A tryptophan on a β-strand marks this site on a nucleotide kinase from Hymenobacter. A leucine lies on the same strand, and a second tryptophan sits on a neighboring helix rich in alanine and glycine. The design was a 64-residue minibinder. All structures and binding outcomes here were computed, and none was checked by experiment.

Target sequence: MVIHLLSGPIRSGKTTRLRRWAAGRPDVAGLLMPTDAHGRRYFLDMATGLQWPASARPGQWPVVSIGRFQFAPAAFGWANAALSGAAEAPPAWLVVDEIGPLELRGAGLAPALRQLLEAETRPQHLVLVVRAALVEQVMQHFGLARWPVVPFREQR

Starting binder: SQEERDDKLAKKLMRKFDKAVKNNDPDFVEEAEEALKNPDNSPKIKKALRIVKKAYKEIMKLRQ

This is the structural model for those sequences.
């Protein structure tokens, strides 16, 4: 397995780049976290096109707060199920968007990512979206140095 | 086309899933399992059903 890190500042268009790169590629699957026209984040399963809100809706309770952002707790249940489902029959390219502070605490997408990394069958290529400031911590937390780690490049 | 039928079914499935989560529907997992046995459902729809079934189980555990 080769790990491809896609890093950059917040709102650098990383999710849009991944969607464009994946378009017309039958061997790409995974989980994206796009933003809708109202600024709300949602999870997108690439293989099925299923979408589900990540941001808490107005008046929704309970919520998971991370700084100023509020997430619906059910969203992580859905996201981990979607990612685990994609990883069980792994594509050549598996995408995980995004690994951040919540995952460094063992929450968010960490359960599905850890299961994927310890599985007998893994994708040939794993694309991880990680903020540049967190790359070293993410590499240590998940033990990513066990595999070759390279920068993500669309032209591959 | 099959792609158009699958897109409509996936949207309908997600509406059912969202409603089931709101209402703590006790039957959703069984309904999803029954739908997985339907040979008319495409591989894409069967994958979608597996995702929502697993997600529903996890969400209901969080609410215990």

In the starting model, binder helix 1 faced target Leu50, Trp52 and Trp78. Binder helix 3 ran from the target loop at Ala47 and Thr48 along the helix bearing Ala74, Trp78 and Ala82. Each mutant was made from the running best and compared with it. All swaps refer to binder residues.

## Mutant 1

The swap p.Ala10Met lengthened a helix 1 residue that had only grazed target Leu50. It was predicted to weaken binding, and the starting design remained the running best. The mutant could not be placed reliably on the target, so no contacts were available to explain the loss.

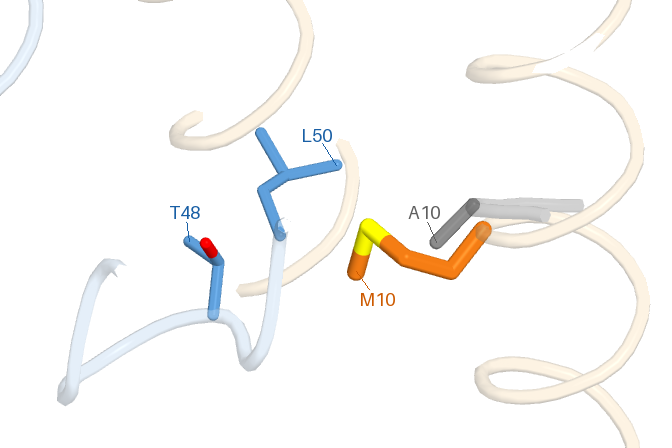
The p.Ala10Met swap beside target Thr48 and Leu50, with the old side chain gray, the new one orange and target residues blue. Throughout, dashed lines are the polar contacts of just the one model drawn; the discussion ignores those that don't recur across predictions.

## Mutant 2

In p.Phe17Leu/p.Lys57His/p.Glu58Asn, the original Phe17 lay against both target tryptophans. On helix 3, Lys57 had no lasting contact and Glu58 brushed target Gly77.

A predicted gain made this the running best. Leu17 kept only Trp52, while Asn58 rested on Gly77 and hydrogen-bonded to its backbone. His57 stayed clear of the target. Binder Ile51 also reached target Leu50, and binder Leu62 reached target Pro73. Glycine leaves its backbone accessible, which may suit a short amide, though no swap was tested alone.

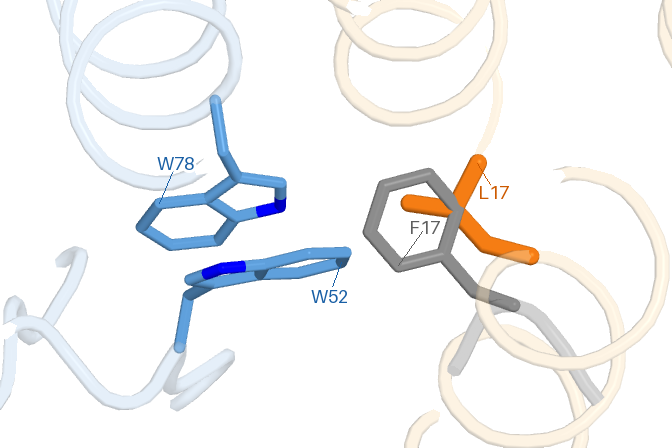
The p.Phe17Leu swap with target Trp52 and Trp78.

## Mutant 3

Next came p.Leu17His/p.Asn58Lys/p.Ile59Val. Leu17 had touched target Trp52, Asn58 had bonded to target Gly77, and Ile59 had lain against target Trp52 and Ala74.

Binding was predicted to weaken greatly, and mutant 2 stayed. No dependable arrangement emerged. A more polar residue beside the tryptophan, or the removal of the backbone-bonding amide, could have been responsible.

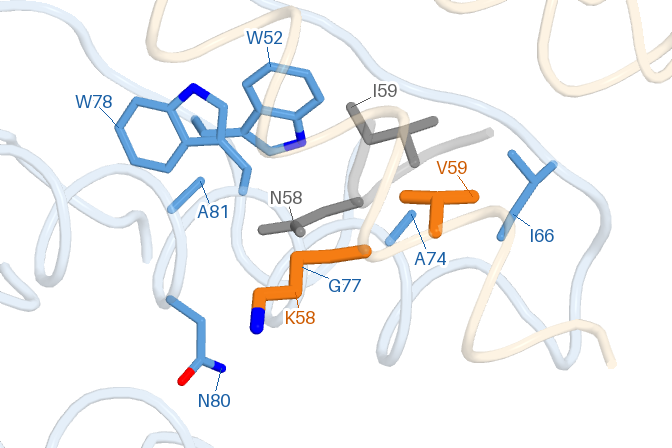
The p.Ile59Val and p.Asn58Lys swaps near target Trp52, Ala74, Gly77 and Trp78.

## Mutant 4

The combination p.Leu17Glu/p.Lys44Ala/p.Lys47Ile replaced the leucine on target Trp52 and the helix 3 lysines that leaned on target Thr48.

It gave a large predicted loss and was dropped. The binder's position became uncertain. Covering a carboxylate with an aromatic ring is costly, which made Glu17 a suspect, but the lysine swaps may also have mattered.

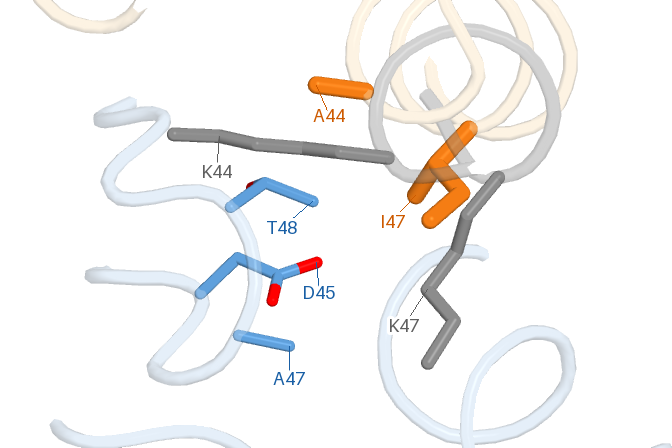
The p.Lys44Ala and p.Lys47Ile swaps near target Asp45, Ala47 and Thr48.

## Mutant 5

In p.Ala10Met/p.Leu13Ala/p.Lys47Gln, Ala10 had been at the fringe of target Leu50, Leu13 had made no consistent target contact, and Lys47 had rested on target Thr48.

This mutant was predicted to strengthen binding and became the running best. Met10 covered Thr48 and Leu50. Gln47 kept Thr48 and added a hydrogen bond to the backbone of target Gly85. Ala13 remained off the interface, and binder Ala48 drew back from Thr48. Because Met10 alone had been a predicted loss in the starting design, any benefit from it apparently depended on the other swaps here or in mutant 2.

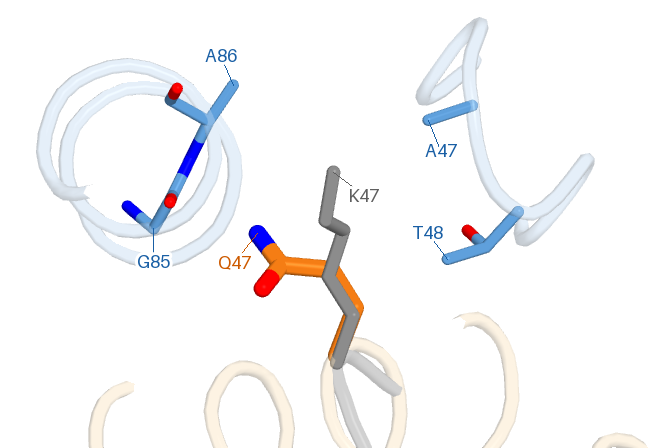
The p.Lys47Gln swap with target Ala47, Thr48, Gly85 and Ala86.

## Mutant 6

The swaps p.Met10Glu/p.Ile51Leu/p.Asn58Ser spanned the interface. Met10 had covered target Thr48 and Leu50, Ile51 had nestled among target Asp45, Trp78 and Ala82, and Asn58 had bonded to target Gly77.

The predicted loss was large, leaving mutant 5 in place. With no trustworthy complex, the cause stayed open: a charge beside Leu50, different branching at position 51 and a shorter reach at 58 were all plausible.

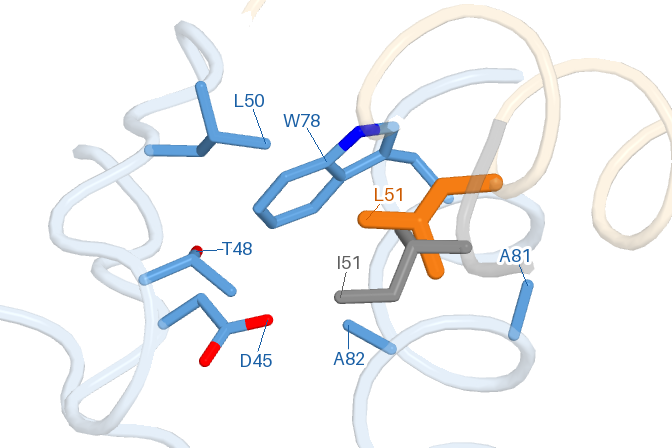
The p.Ile51Leu swap among target Asp45, Leu50, Trp78 and Ala82.

## Mutant 7

With p.Met10Tyr/p.Lys44Leu/p.Lys54Arg, the affected contacts were Met10 with target Thr48 and Leu50, Lys44 with Thr48, and Lys54 with target Ala81. Lys54 also formed a salt bridge to target Glu88.

These swaps were predicted to weaken binding sharply and were not kept. The model settled on no clear binding mode. Tyrosine or arginine may have been too bulky, but their effects could not be separated from that of Leu44.

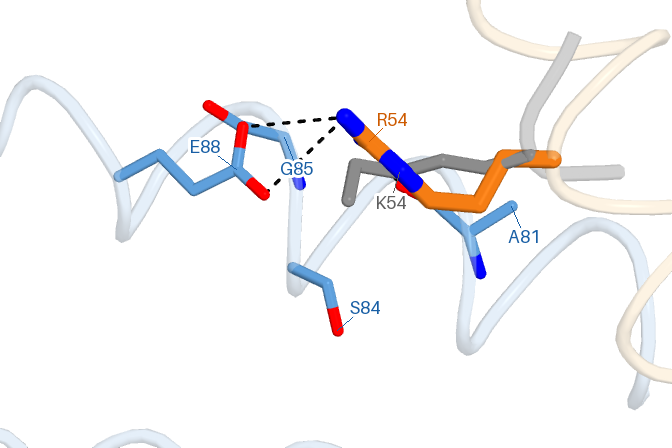
The p.Lys54Arg swap near target Ala81, Ser84, Gly85 and Glu88.

## Mutant 8

In p.Met14His/p.Leu17Val/p.Lys44Gln, the original Met14 spanned target Leu50, Trp52 and Trp78. Leu17 adjoined Trp52, and Lys44 adjoined target Thr48.

A large predicted loss followed, and mutant 5 stood. Again the binder could not be positioned with confidence. Histidine is more polar and less flexible than methionine and probably suited the hydrophobic cluster poorly, while valine may have been too short at 17.

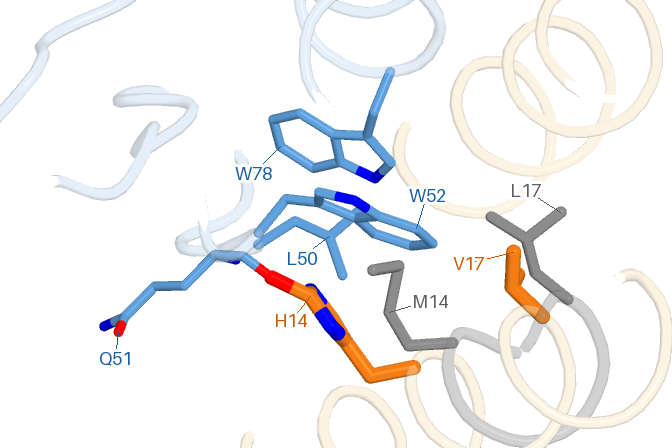
The p.Met14His and p.Leu17Val swaps facing target Leu50, Trp52 and Trp78.

## Mutant 9

The swaps p.Asp18Lys/p.Asn24Gly/p.Ser42Thr altered a helix 1 residue and two loop residues, none of which was in regular contact with the target. Asp18's initial salt bridge to target Arg57 had already lapsed.

Predicted binding strengthened, and this became the running best. Lys18 lay against target Trp52, and binder Lys54 reached target Gly85. The new loop residues stayed away from the target. Lysine's methylene chain and positive charge both suit an indole ring, although the loop swaps might have contributed by shaping the binder.

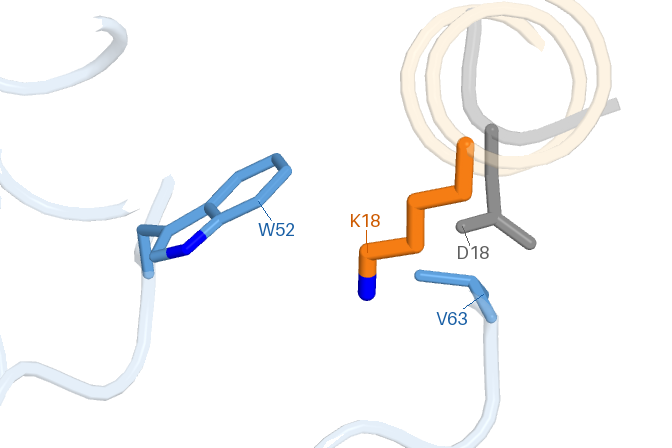
The p.Asp18Lys swap with target Trp52 and Val63.

## Mutant 10

The set p.Met14Phe/p.Lys18Gln/p.Asn58Thr replaced the methionine on target Leu50, Trp52 and Trp78, the lysine on Trp52, and the asparagine bonded to target Gly77.

It was predicted to weaken binding substantially, so mutant 9 was retained. No reliable complex was obtained. Being hydrophobic may not be enough at position 14, where a rigid ring could fit badly, but either companion swap could also have caused the loss.

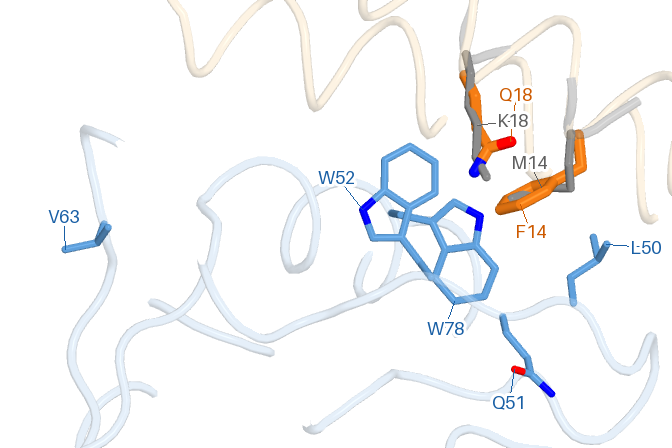
The p.Met14Phe and p.Lys18Gln swaps near target Leu50, Trp52 and Trp78.

## Mutant 11

Before p.Met10Gln/p.Gln47Lys/p.Leu62Ile, Met10 lay on target Thr48 and Leu50, Gln47 touched Thr48 and bonded to the backbone of target Gly85, and Leu62 met target Pro73.

The result was a large predicted loss, and the swaps were discarded. Gln10 only skimmed Thr48 and Leu50, and Lys47 lost the hydrogen bond, though Ile62 kept Pro73. Binder Lys44 left Thr48, and binder Ile51 shifted from target Asp45 and Trp78 to Ala81. This end of the interface seemed to have loosened despite a new salt bridge from binder Arg50 to target Glu88.

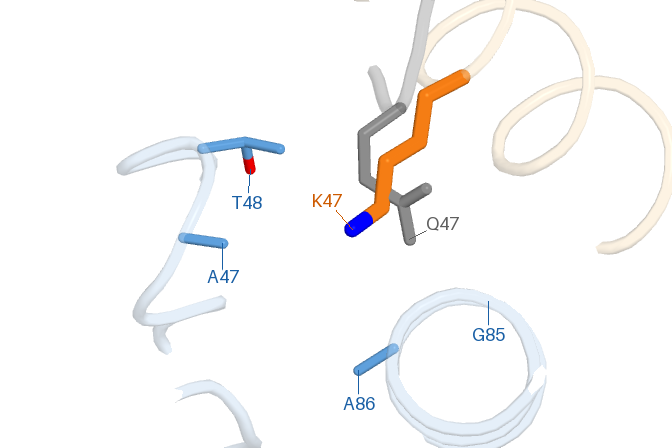
The p.Gln47Lys swap near target Ala47, Thr48, Gly85 and Ala86.

## Mutant 12

In p.Met10Ile/p.Ala48Gly/p.Ile59Val, Met10 had covered target Thr48 and Leu50, which binder Ala48 only grazed. Ile59 had touched target Trp52, Ala74 and Gly77.

Predicted binding was essentially unchanged, and mutant 9 remained the running best. Ile10 preserved methionine's contacts, Gly48 stayed marginal, and Val59 kept only Ala74. Binder Gln47 traded its Gly85 hydrogen bond for bonds to target Asp45 and the Ala82 backbone. Positions 10 and 59 appeared to tolerate other aliphatic residues, unless opposing effects canceled out.

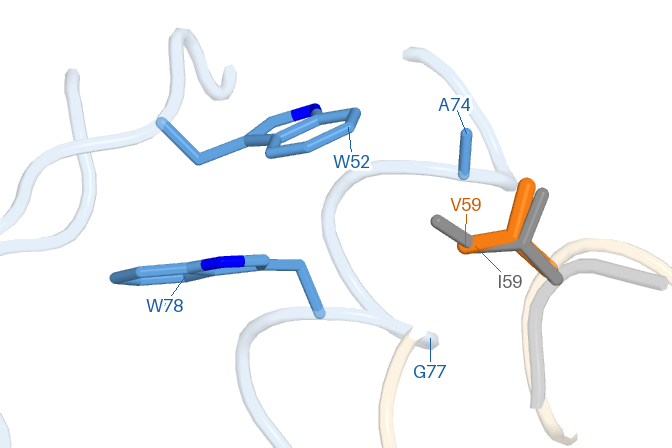
The p.Ile59Val swap with target Trp52, Ala74, Gly77 and Trp78.

## Mutant 13

The swaps p.Met14Ser/p.Lys18Arg/p.Ile59Val changed residues that all bordered target Trp52. Met14 also touched target Leu50 and Trp78, and Ile59 touched target Ala74 and Gly77.

Much weaker binding was predicted, and the mutant was set aside. Ser14 only brushed target Leu50 and Gln51, and binder Ile51 lost Trp78. Arg18 still lay on Trp52, while Val59 kept Ala74. Since valine had been tolerated in mutant 12, the small, polar serine was the likeliest cause.

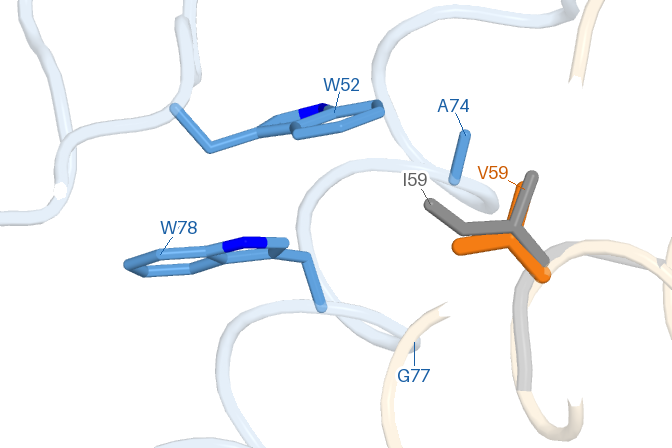
The p.Ile59Val swap beside target Trp52, Ala74, Gly77 and Trp78.

## Mutant 14

On helix 1, p.Leu17Glu/p.Lys18Met/p.Lys22Val replaced Leu17 and Lys18, both against target Trp52, along with Lys22, which had no stable contact.

This brought a large predicted loss, so mutant 9 carried on. Met18 and Val22 both touched Trp52, but Glu17 left the interface and binder Met14 lost both tryptophans. As in mutant 4, glutamate at 17 was suspect, and it may have shifted the helix enough to unseat Met14.

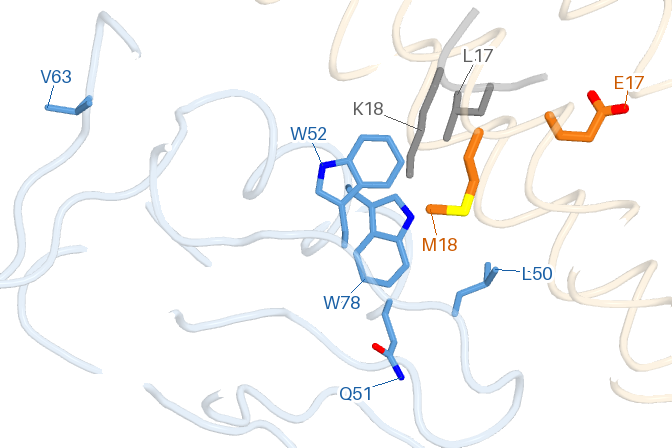
The p.Lys18Met and p.Leu17Glu swaps near target Leu50, Trp52 and Trp78.

## Mutant 15

The single swap p.Met14Arg replaced the side chain spanning target Leu50, Trp52 and Trp78. By itself it was predicted to weaken binding severely, and it was not carried forward.

Arg14 made only glancing contact with target Leu50 and Gln51. Binder Ile59 lost Trp52 and binder Leu62 lost target Pro73, although binder Ala48 and Ile51 closed on Leu50. The charged group probably could not occupy methionine's hydrophobic niche, and the disturbance spread to helix 3.

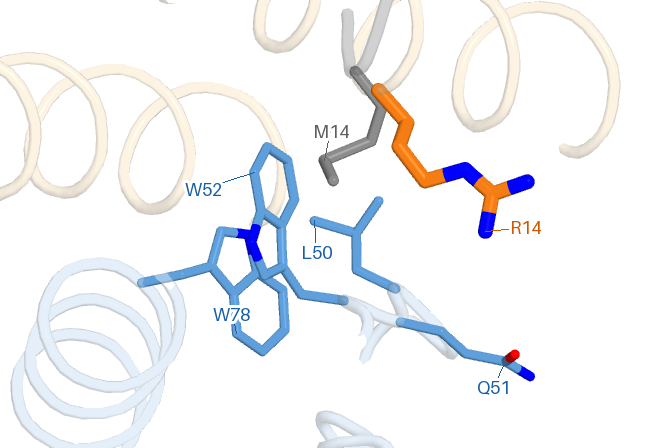
The p.Met14Arg swap with target Leu50, Gln51, Trp52 and Trp78.

## Mutant 16

The swap p.Lys54Gly removed a helix 3 side chain that lay along target Ala81 and Gly85 and formed a salt bridge with target Glu88. It produced a predicted gain and became the running best.

Gly54 scarcely reached Ala81. Binder Gln47 gave up its Gly85 hydrogen bond and bonded to target Asp45 and the Ala82 backbone, while binder Ile59 lost target Gly77. Removing bulk may have let the helices settle together, outweighing an exposed salt bridge. Gln47 had rearranged similarly in mutant 12 without a predicted gain, so those bonds were not a full explanation.

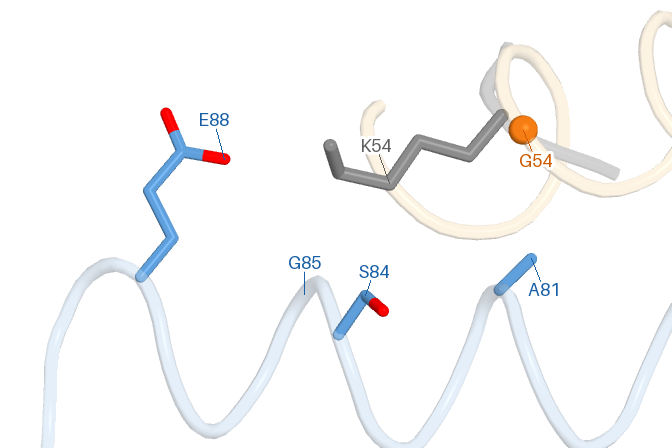
The p.Lys54Gly swap near target Ala81, Ser84, Gly85 and Glu88.

## The resulting design

Mutant 16 was the overall best, combining its own swap with those of mutants 2, 5 and 9. Its interface was modelled with confidence, and it was predicted to bind far more strongly than the starting design.

Final binder: SQEERDDKLMKKAMRKLKKAVKNGDPDFVEEAEEALKNPDNTPKIKQALRIVKGAYHNIMKLRQ

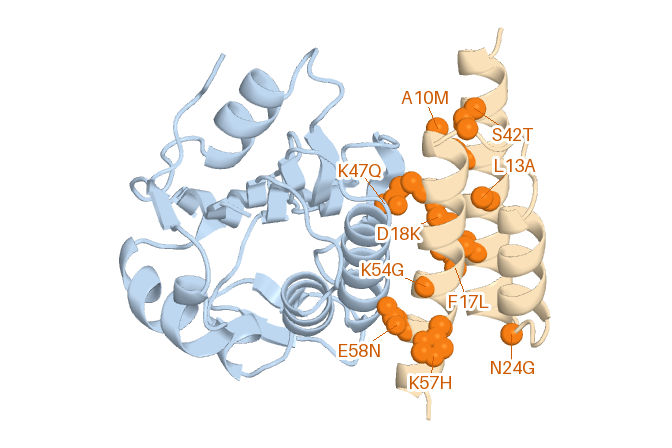
The final complex, with the target pale blue, the binder pale orange and side chains that differ from the start shown as orange spheres.

## What the target wants

The predictions favored hydrophobic cover for target Leu50, Trp52 and Trp78, centered on a flexible methionine at binder position 14. Binder Leu17, Lys18 and Ile59 surrounded Trp52, while binder Ile51 and Ala55 met Trp78. At the ends, binder Leu62 rested on target Pro73, and position 10 accepted methionine or isoleucine near target Thr48 in the later designs.

Along the target helix, the predictions favored neutral amides and little bulk. Binder Gln47 bonded to target Asp45 and the backbones of Ala82 and Ala86, binder Asn58 to the Gly77 backbone, and binder Arg50 to the Gly85 backbone. Glycine was preferred to lysine at binder position 54, even at the cost of a salt bridge.

The clearest thing to avoid was arginine at binder position 14. Other replacements of Met14 or Asn58, polar residues at 10 or 17, and a return to lysine at 47 also accompanied large predicted losses, though always alongside other swaps.